Engineer: The target is a universal stress protein from an unclassified Marinomonas, possibly a single domain of it: MLPQVKTILFACDLEDKTQESLSLVMSIAASQKAKIIFMHAIEPMNHQAQSMINNYLPIEELQSLRREALNSVKDAMETQITIFYENHANDNELPEKPEYLIIQEDASSAIKHAVEDHKVDLVVMNSRTHSKIGQMIIGSTANKVIHQSQVPVMVIPLR

The starting design is a 91-residue minibinder: SDVLAGVAGLSDDELAARAEALRRSLVKAFKQQRKFFLKKLKRIRAHPEGASEEEKERAARTEKRYKKLLRLVPQYAADMLEEMRRVRDRQ

Here is the predicted structure of the unmutated complex.
Amino acid sequence: MLPQVKTILFACDLEDKTQESLSLVMSIAASQKAKIIFMHAIEPMNHQAQSMINNYLPIEELQSLRREALNSVKDAMETQITIFYENHANDNELPEKPEYLIIQEDASSAIKHAVEDHKVDLVVMNSRTHSKIGQMIIGSTANKVIHQSQVPVMVIPLR
Amino acid sequence: SDVLAGVAGLSDDELAARAEALRRSLVKAFKQQRKFFLKKLKRIRAHPEGASEEEKERAARTEKRYKKLLRLVPQYAADMLEEMRRVRDRQ
Repeated sequence: MLPQVKTILFACDLEDKTQESLSLVMSIAASQKAKIIFMHAIEPMNHQAQSMINNYLPIEELQSLRREALNSVKDAMETQITIFYENHANDNELPEKPEYLIIQEDASSAIKHAVEDHKVDLVVMNSRTHSKIGQMIIGSTANKVIHQSQVPVMVIPLR
Repeated sequence: SDVLAGVAGLSDDELAARAEALRRSLVKAFKQQRKFFLKKLKRIRAHPEGASEEEKERAARTEKRYKKLLRLVPQYAADMLEEMRRVRDRQ
């Protein structure tokens, strides 16, 4: 009996070529009948930086900027999902719409906590990669995730 | 408050290093946020029918807010370094 992937975490930076990565995740989810958690991490300021900016900006301005950041991430994620389903409107056996997850942590920490909290079976993420001096260089976030992960990690290279 | 904690006994070099770390953290955070709004504006320009006028205006306004904050970060860091020196020297 072969193992089945039940829950996929798609950790996305919402950069160019997100549709290509999303389409691959959707294909895997459809074939496995898996749930997708579509996740983006908003990196927080360090504690000292946050304390300083709290002294220079009114709390209302800080709350407004935070609200606009969260709304912008949500809009970008919804746009990607909408584009996918519009482009595949005539396809059969599409997966269910992903659950959205926006976490304000370092990306590697956010992925670790999401895997634990949602019992994720597979992490999928992109990383910009290129060869230098005969070696592939993987981005620092993907490298940290691979080092710490207790579940399989699929890294989608972005050229 | 937290940024001013534990400055007693720190050298000028240690205070400068703390201020530089602060500056880098602010730049990183504001650039990350600005980047999302710049990308949103790029997508709107490529596919203008996919965004309301309110969405376009809000993204442009918020991008400019982060751009302004990025220009102010050096002064914020310099002001905090001077405040750290004052608190240390009172000790």

What does the site look like?

Analyst: It is mostly helical. The target offers a hydrophobic stretch made of M45, A49, M52, I53, Y56 and L57, continuing to L65 and A69, with acidic E15, E43, E61, E68 and D75 nearby. The binder meets it with two helices. Every structure and every change in binding here is a computational prediction, not a measurement.

Engineer: Take S25G. In the binder's first helix, S25 hydrogen bonds to target N46, including its backbone.

Analyst: The predicted effect is negative, and the variant has no reliable placement on the target. Glycine removes the hydroxyl and tends to loosen a helix, and either could contribute.

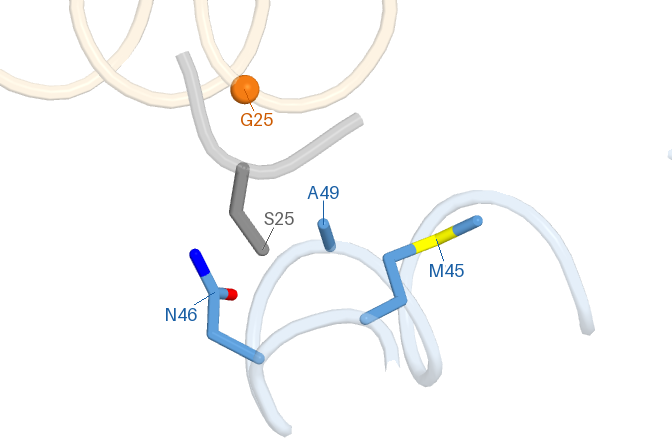
S25G is shown near target M45, N46 and A49, with the old side chain gray, the new one orange and target residues blue. Only one of the repeated predictions is pictured each time, with dashes for its possible hydrogen bonds; the description keeps to bonds found in a majority of the models.

Engineer: What about K28R? K28, in the same helix, forms a salt bridge with target E43.

Analyst: The predicted effect is neutral. Arginine keeps that bridge, so either positive side chain seems to serve. The starting design remains the parent sequence.

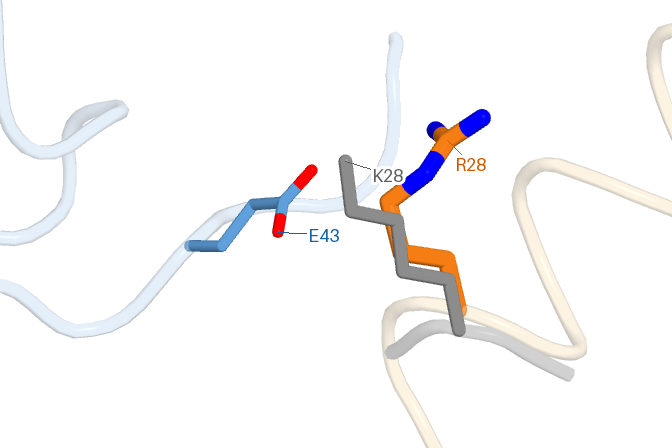
K28R appears beside target E43.

Engineer: In the binder's second helix, R65 bridges to target E61, hydrogen bonds to S64 and lies against the target's own L65. What does R65L do?

Analyst: It has a positive predicted effect and becomes the parent sequence. The leucine rests against target E61 and L65, and the binder shifts, bringing its F30 onto target A49 and M52 while some other contacts lapse. Nonpolar contact may be worth more here than exposed polar bonds, though the shift could also contribute.

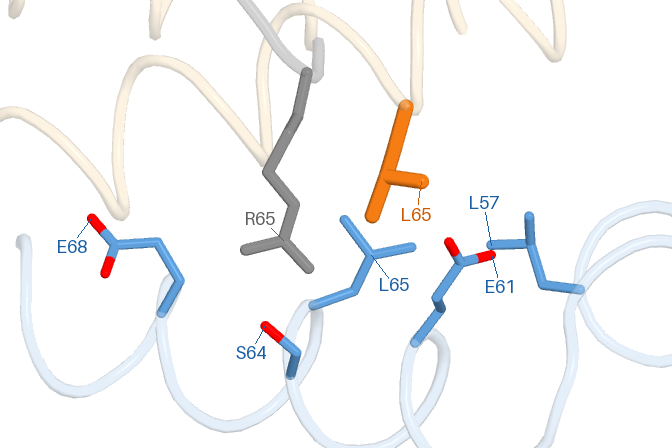
R65L is drawn with target L57, E61, S64, L65 and E68.

Engineer: And V87I? V87, late in the second helix, has no lasting contact with the target.

Analyst: Neither does isoleucine, and the predicted effect is neutral, so valine stays.

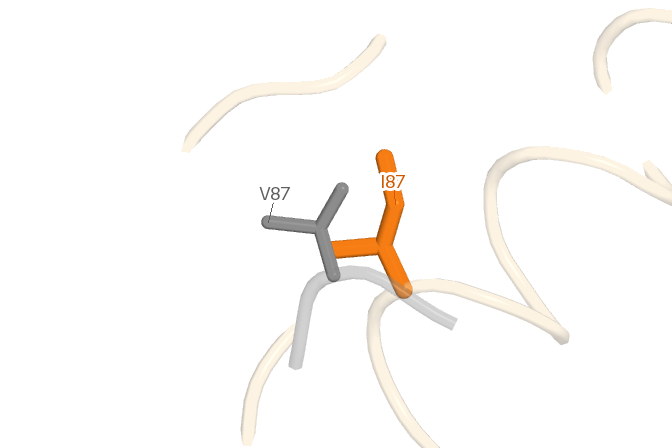
V87I is shown with no target residue near enough to draw.

Engineer: How does L69K fare? Binder L69, in the second helix, sits against target I53 and L57.

Analyst: The predicted effect is strongly negative, and the binder no longer settles into a dependable position. Pressing a charge against those hydrocarbon side chains probably costs it water with no partner in return.

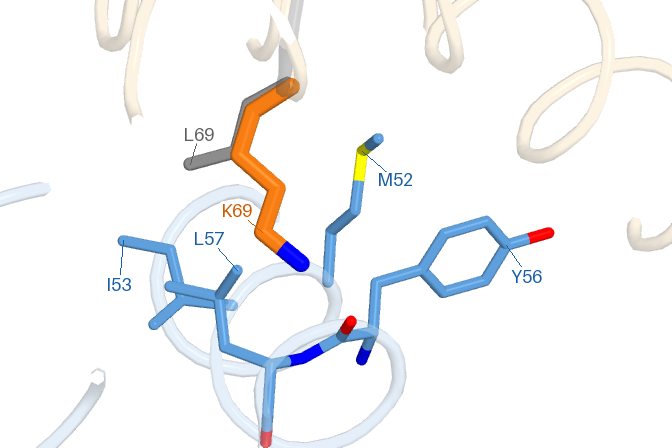
L69K is overlaid on the earlier design's pose, near target M52, I53, Y56 and L57.

Engineer: G50 lies in the loop between the binder's helices and makes no steady target contact. What happens with G50L?

Analyst: The predicted effect is positive, so the parent sequence now carries R65L/G50L. The leucine also stays clear of the target. Elsewhere, binder F36 gains target L14 and H40, K35 replaces K39 in bridging to target E15, and binder E55 no longer sits close to the like charge of target D75. A less flexible loop may seat the helices differently, but that is an inference.

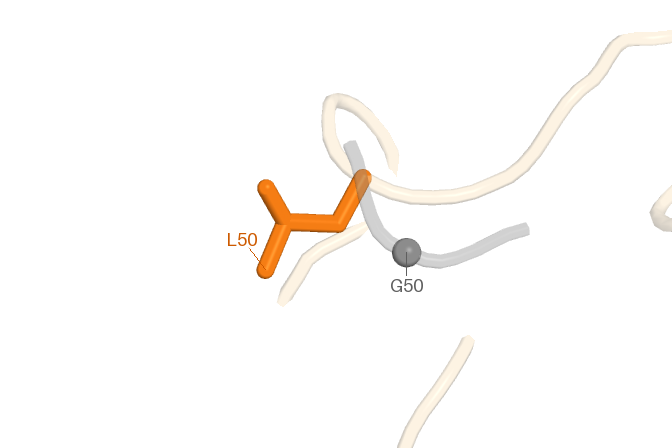
G50L is shown with the old binder laid onto the new pose and no target residue in range.

Engineer: Then T62N. T62, in the second helix, rests against target E68.

Analyst: Here the predicted effect is negative by a large margin. Asparagine does hydrogen bond to E68, but binder F36 loses target L14 and H40, K35 loses its bridge, and E55 again approaches target D75. The new bond apparently cannot make up for the altered fit.

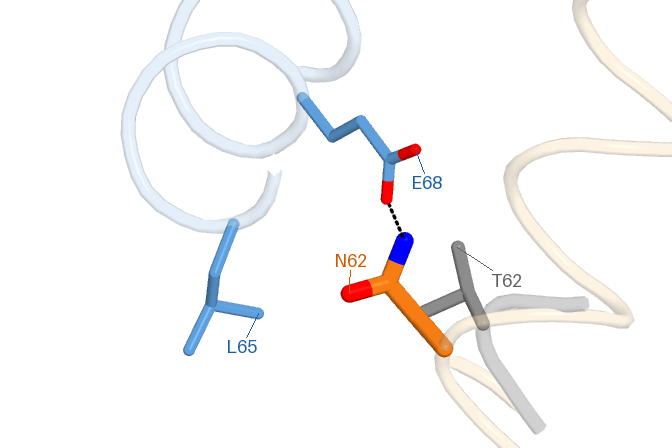
T62N appears near target L65 and E68, with the old binder laid onto the new pose.

Engineer: Binder Y76, further along that helix, lies against target M52 and Y56. What about Y76K?

Analyst: That gives a large negative predicted effect. Lysine reaches the same residues, but binder F30 loses target A49 and M52. A flexible, charged chain is probably a poor substitute for a broad ring on this nonpolar surface.

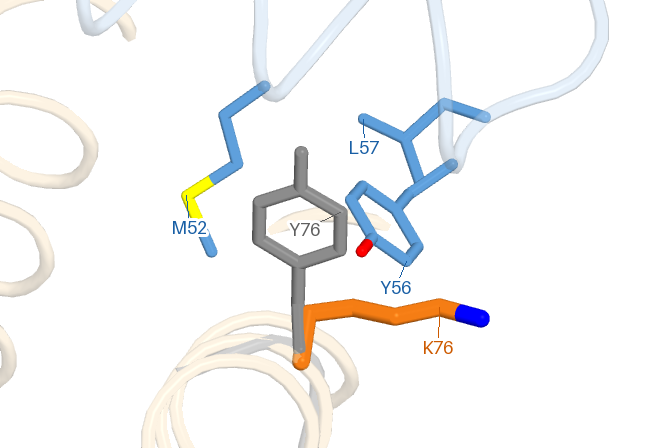
Y76K is drawn with target M52, Y56 and L57, with the old binder laid onto the new pose.

Engineer: Back in the first helix, F37 touches target E68. How does F37S compare?

Analyst: Its predicted effect is negative. Serine holds no steady target contact, and neighboring F36 slips away from target L14 and H40. The ring's bulk may help seat this part of the helix.

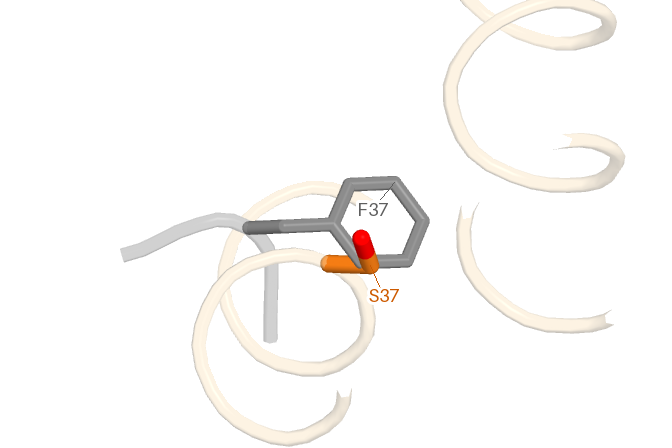
F37S is shown with the old binder laid onto the new pose and no target residue close enough to draw.

Engineer: What about Y76F, again at the tyrosine lying against target M52 and Y56?

Analyst: The predicted effect is negative, though less so than with lysine. Phenylalanine keeps those contacts and adds target I53, but binder L22 and L26 lose target Q48. The two substitutions together suggest that the ring does much of the work and the hydroxyl also helps.

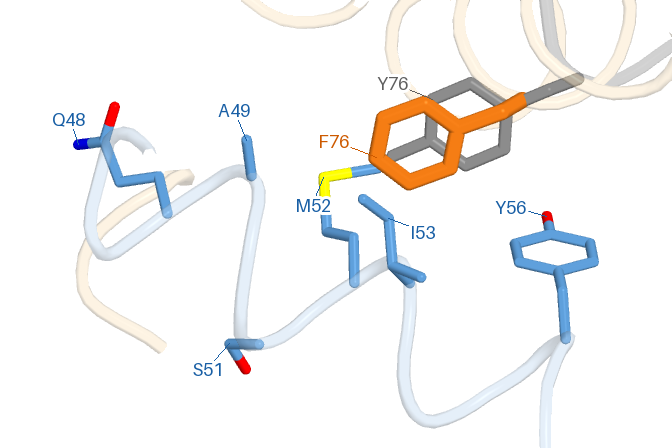
Y76F is drawn among target Q48, A49, S51, M52, I53 and Y56.

Engineer: R34, in the first helix, has no consistent target contact. What does R34N do?

Analyst: The predicted effect is positive, making R65L/G50L/R34N the parent sequence. Asparagine only grazes target L65 and A69. Binder Q33 gains a hydrogen bond to the backbone of target E43, K39 bridges to E15, and K40 bonds to S72, although some contacts elsewhere go. A shorter, uncharged side chain may let its neighbors settle better.

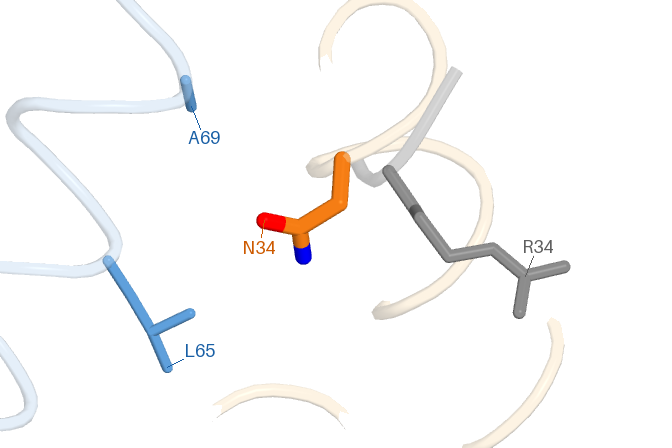
R34N appears near target L65 and A69.

Engineer: And F36L? In the first helix, F36 nestles among target L14, H40, S72, V73 and A76.

Analyst: This mutation has a negative predicted effect. Leucine retains only S72 and V73, and binder Q33 loses its backbone bond to the target. Leucine seems too small to span the pocket.

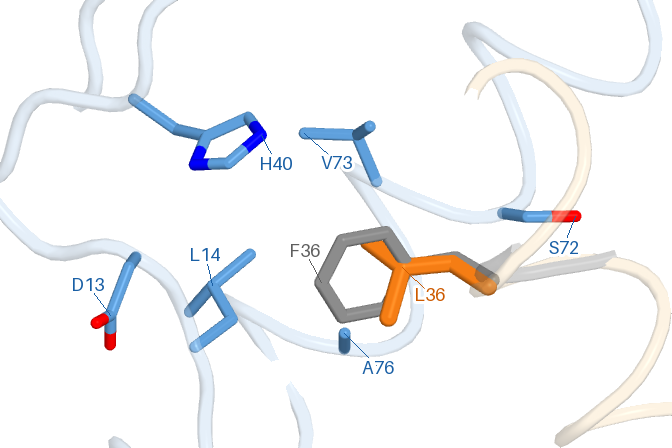
F36L is drawn with target D13, L14, H40, S72, V73 and A76.

Engineer: Binder L65 currently contacts target E61 and L65. What happens with L65F?

Analyst: The predicted effect is neutral, and leucine stays. The ring keeps those contacts and adds target S64, so the position appears to accept either hydrophobic side chain without rewarding extra size.

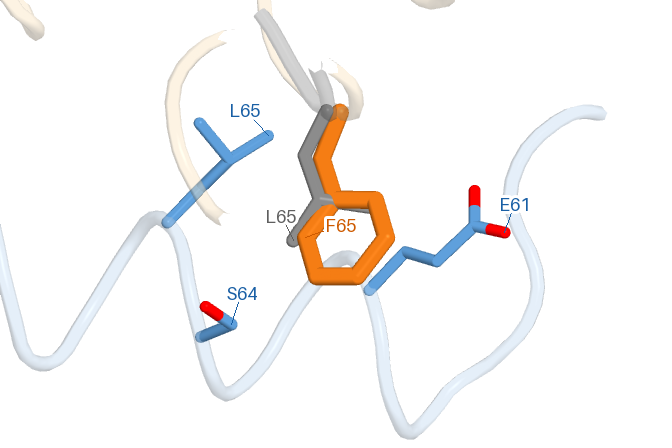
L65F appears beside target E61, S64 and L65.

Engineer: How about T62Y, replacing the threonine that rests against target E68?

Analyst: Negative is the predicted effect here, though milder than for asparagine. Tyrosine touches target L65 as well as E68, but binder F37 loses target E68, and Q33 and K40 lose hydrogen bonds to the target. Both replacements disturb contacts elsewhere, suggesting that threonine's compact, branched shape suits this spot.

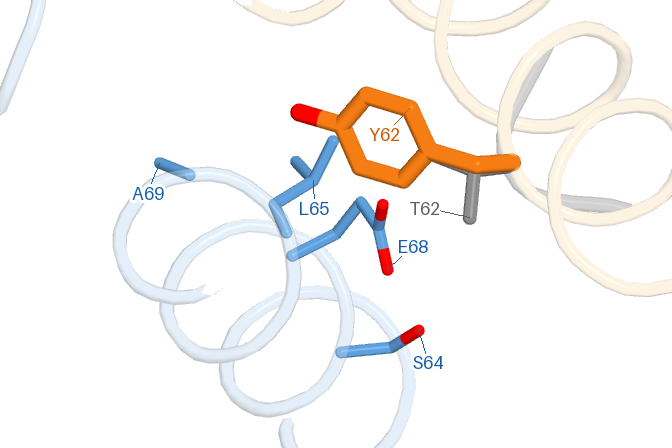
T62Y is drawn with target S64, L65, E68 and A69.

Engineer: F30, in the first helix, covers target M45, A49, M52 and I53. What about F30L?

Analyst: The predicted effect is negative. Leucine reaches only I53. As at binder position 36, being hydrophobic seems insufficient without the ring's breadth.

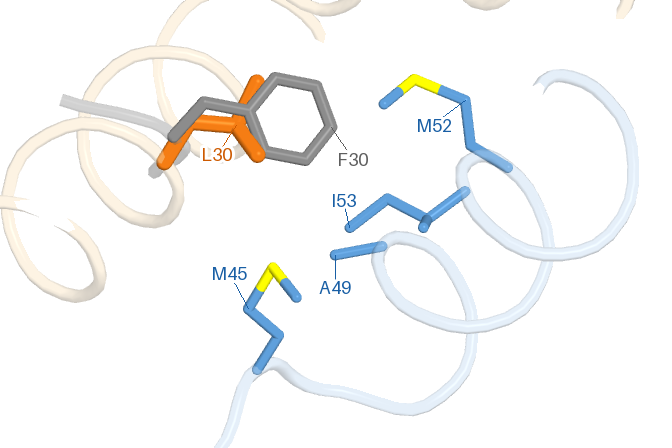
F30L is shown against target M45, A49, M52 and I53.

Engineer: V3, in the binder's opening loop, leans on target Q48. What does V3S do?

Analyst: It is predicted to have essentially no effect, and valine stays. Serine just brushes Q48, so this contact probably contributes little.

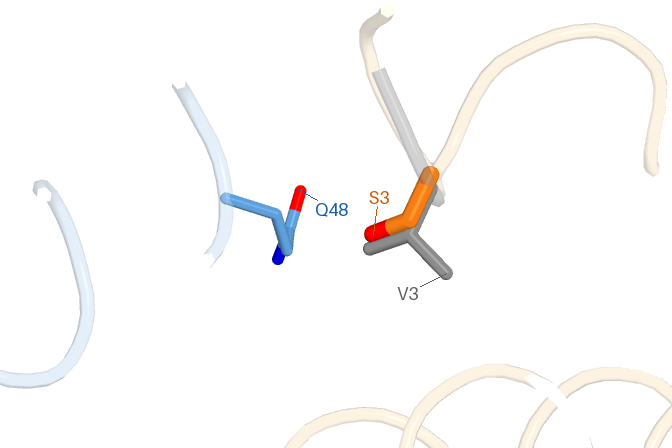
V3S appears near target Q48.

Engineer: And L4F? L4, in the same loop, makes no sustained target contact.

Analyst: The predicted effect is neutral. Phenylalanine finds no steady partner either, and the parent sequence stands.

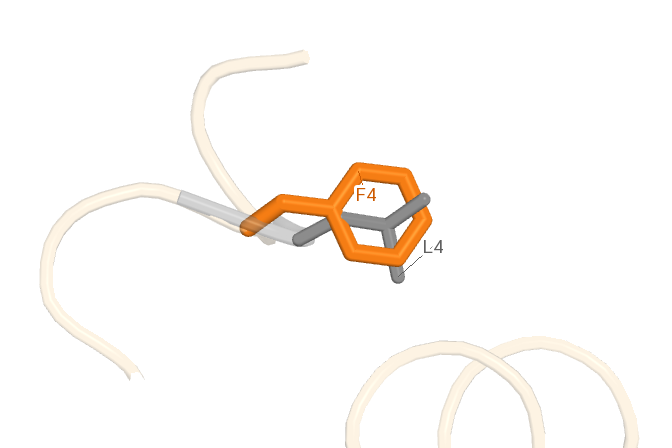
L4F is shown with no target residue within drawing range.

Engineer: Which design comes out best overall?

Analyst: The one carrying R34N/G50L/R65L. Its predicted binding is far better than the starting design's, and its interface is modelled with confidence: SDVLAGVAGLSDDELAARAEALRRSLVKAFKQQNKFFLKKLKRIRAHPELASEEEKERAARTEKLYKKLLRLVPQYAADMLEEMRRVRDRQ

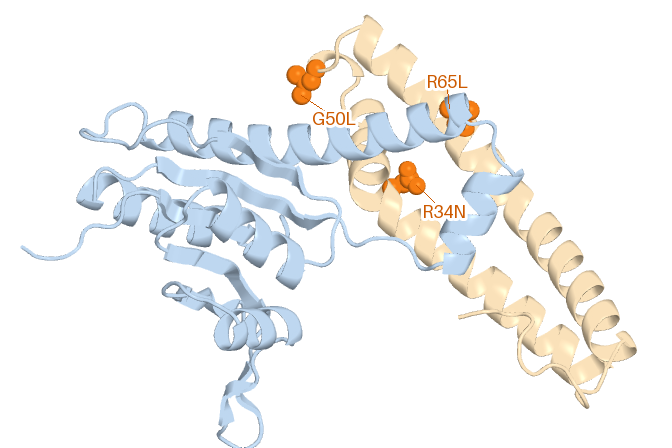
The final complex shows the target in pale blue, the binder in pale orange and the side chains changed from the start as orange spheres.

Engineer: So what does this target want from a binder?

Analyst: The predictions favor aromatic rings at the binder's main contacts: F30 over target M45, A49, M52 and I53; F36 between target L14, H40 and V73; F37 against target E68; and Y76 on target M52 and Y56. In the final model, Y76 also hydrogen bonds to target Q48, which may explain its edge over phenylalanine.

They also favor leucine or phenylalanine at binder position 65, leucine over lysine at 69, threonine at 62 and serine over glycine at 25. Binder K35, K39 and K40 complement target E15, E68 and D75, though no variant tests them. Leucine at binder position 50 and asparagine at 34 appear to help indirectly, so positions with little target contact deserve attention too.

The predictions argue against putting charge on the hydrophobic stretch, shrinking the rings, or assuming that an added contact is a gain when it disturbs the fit elsewhere.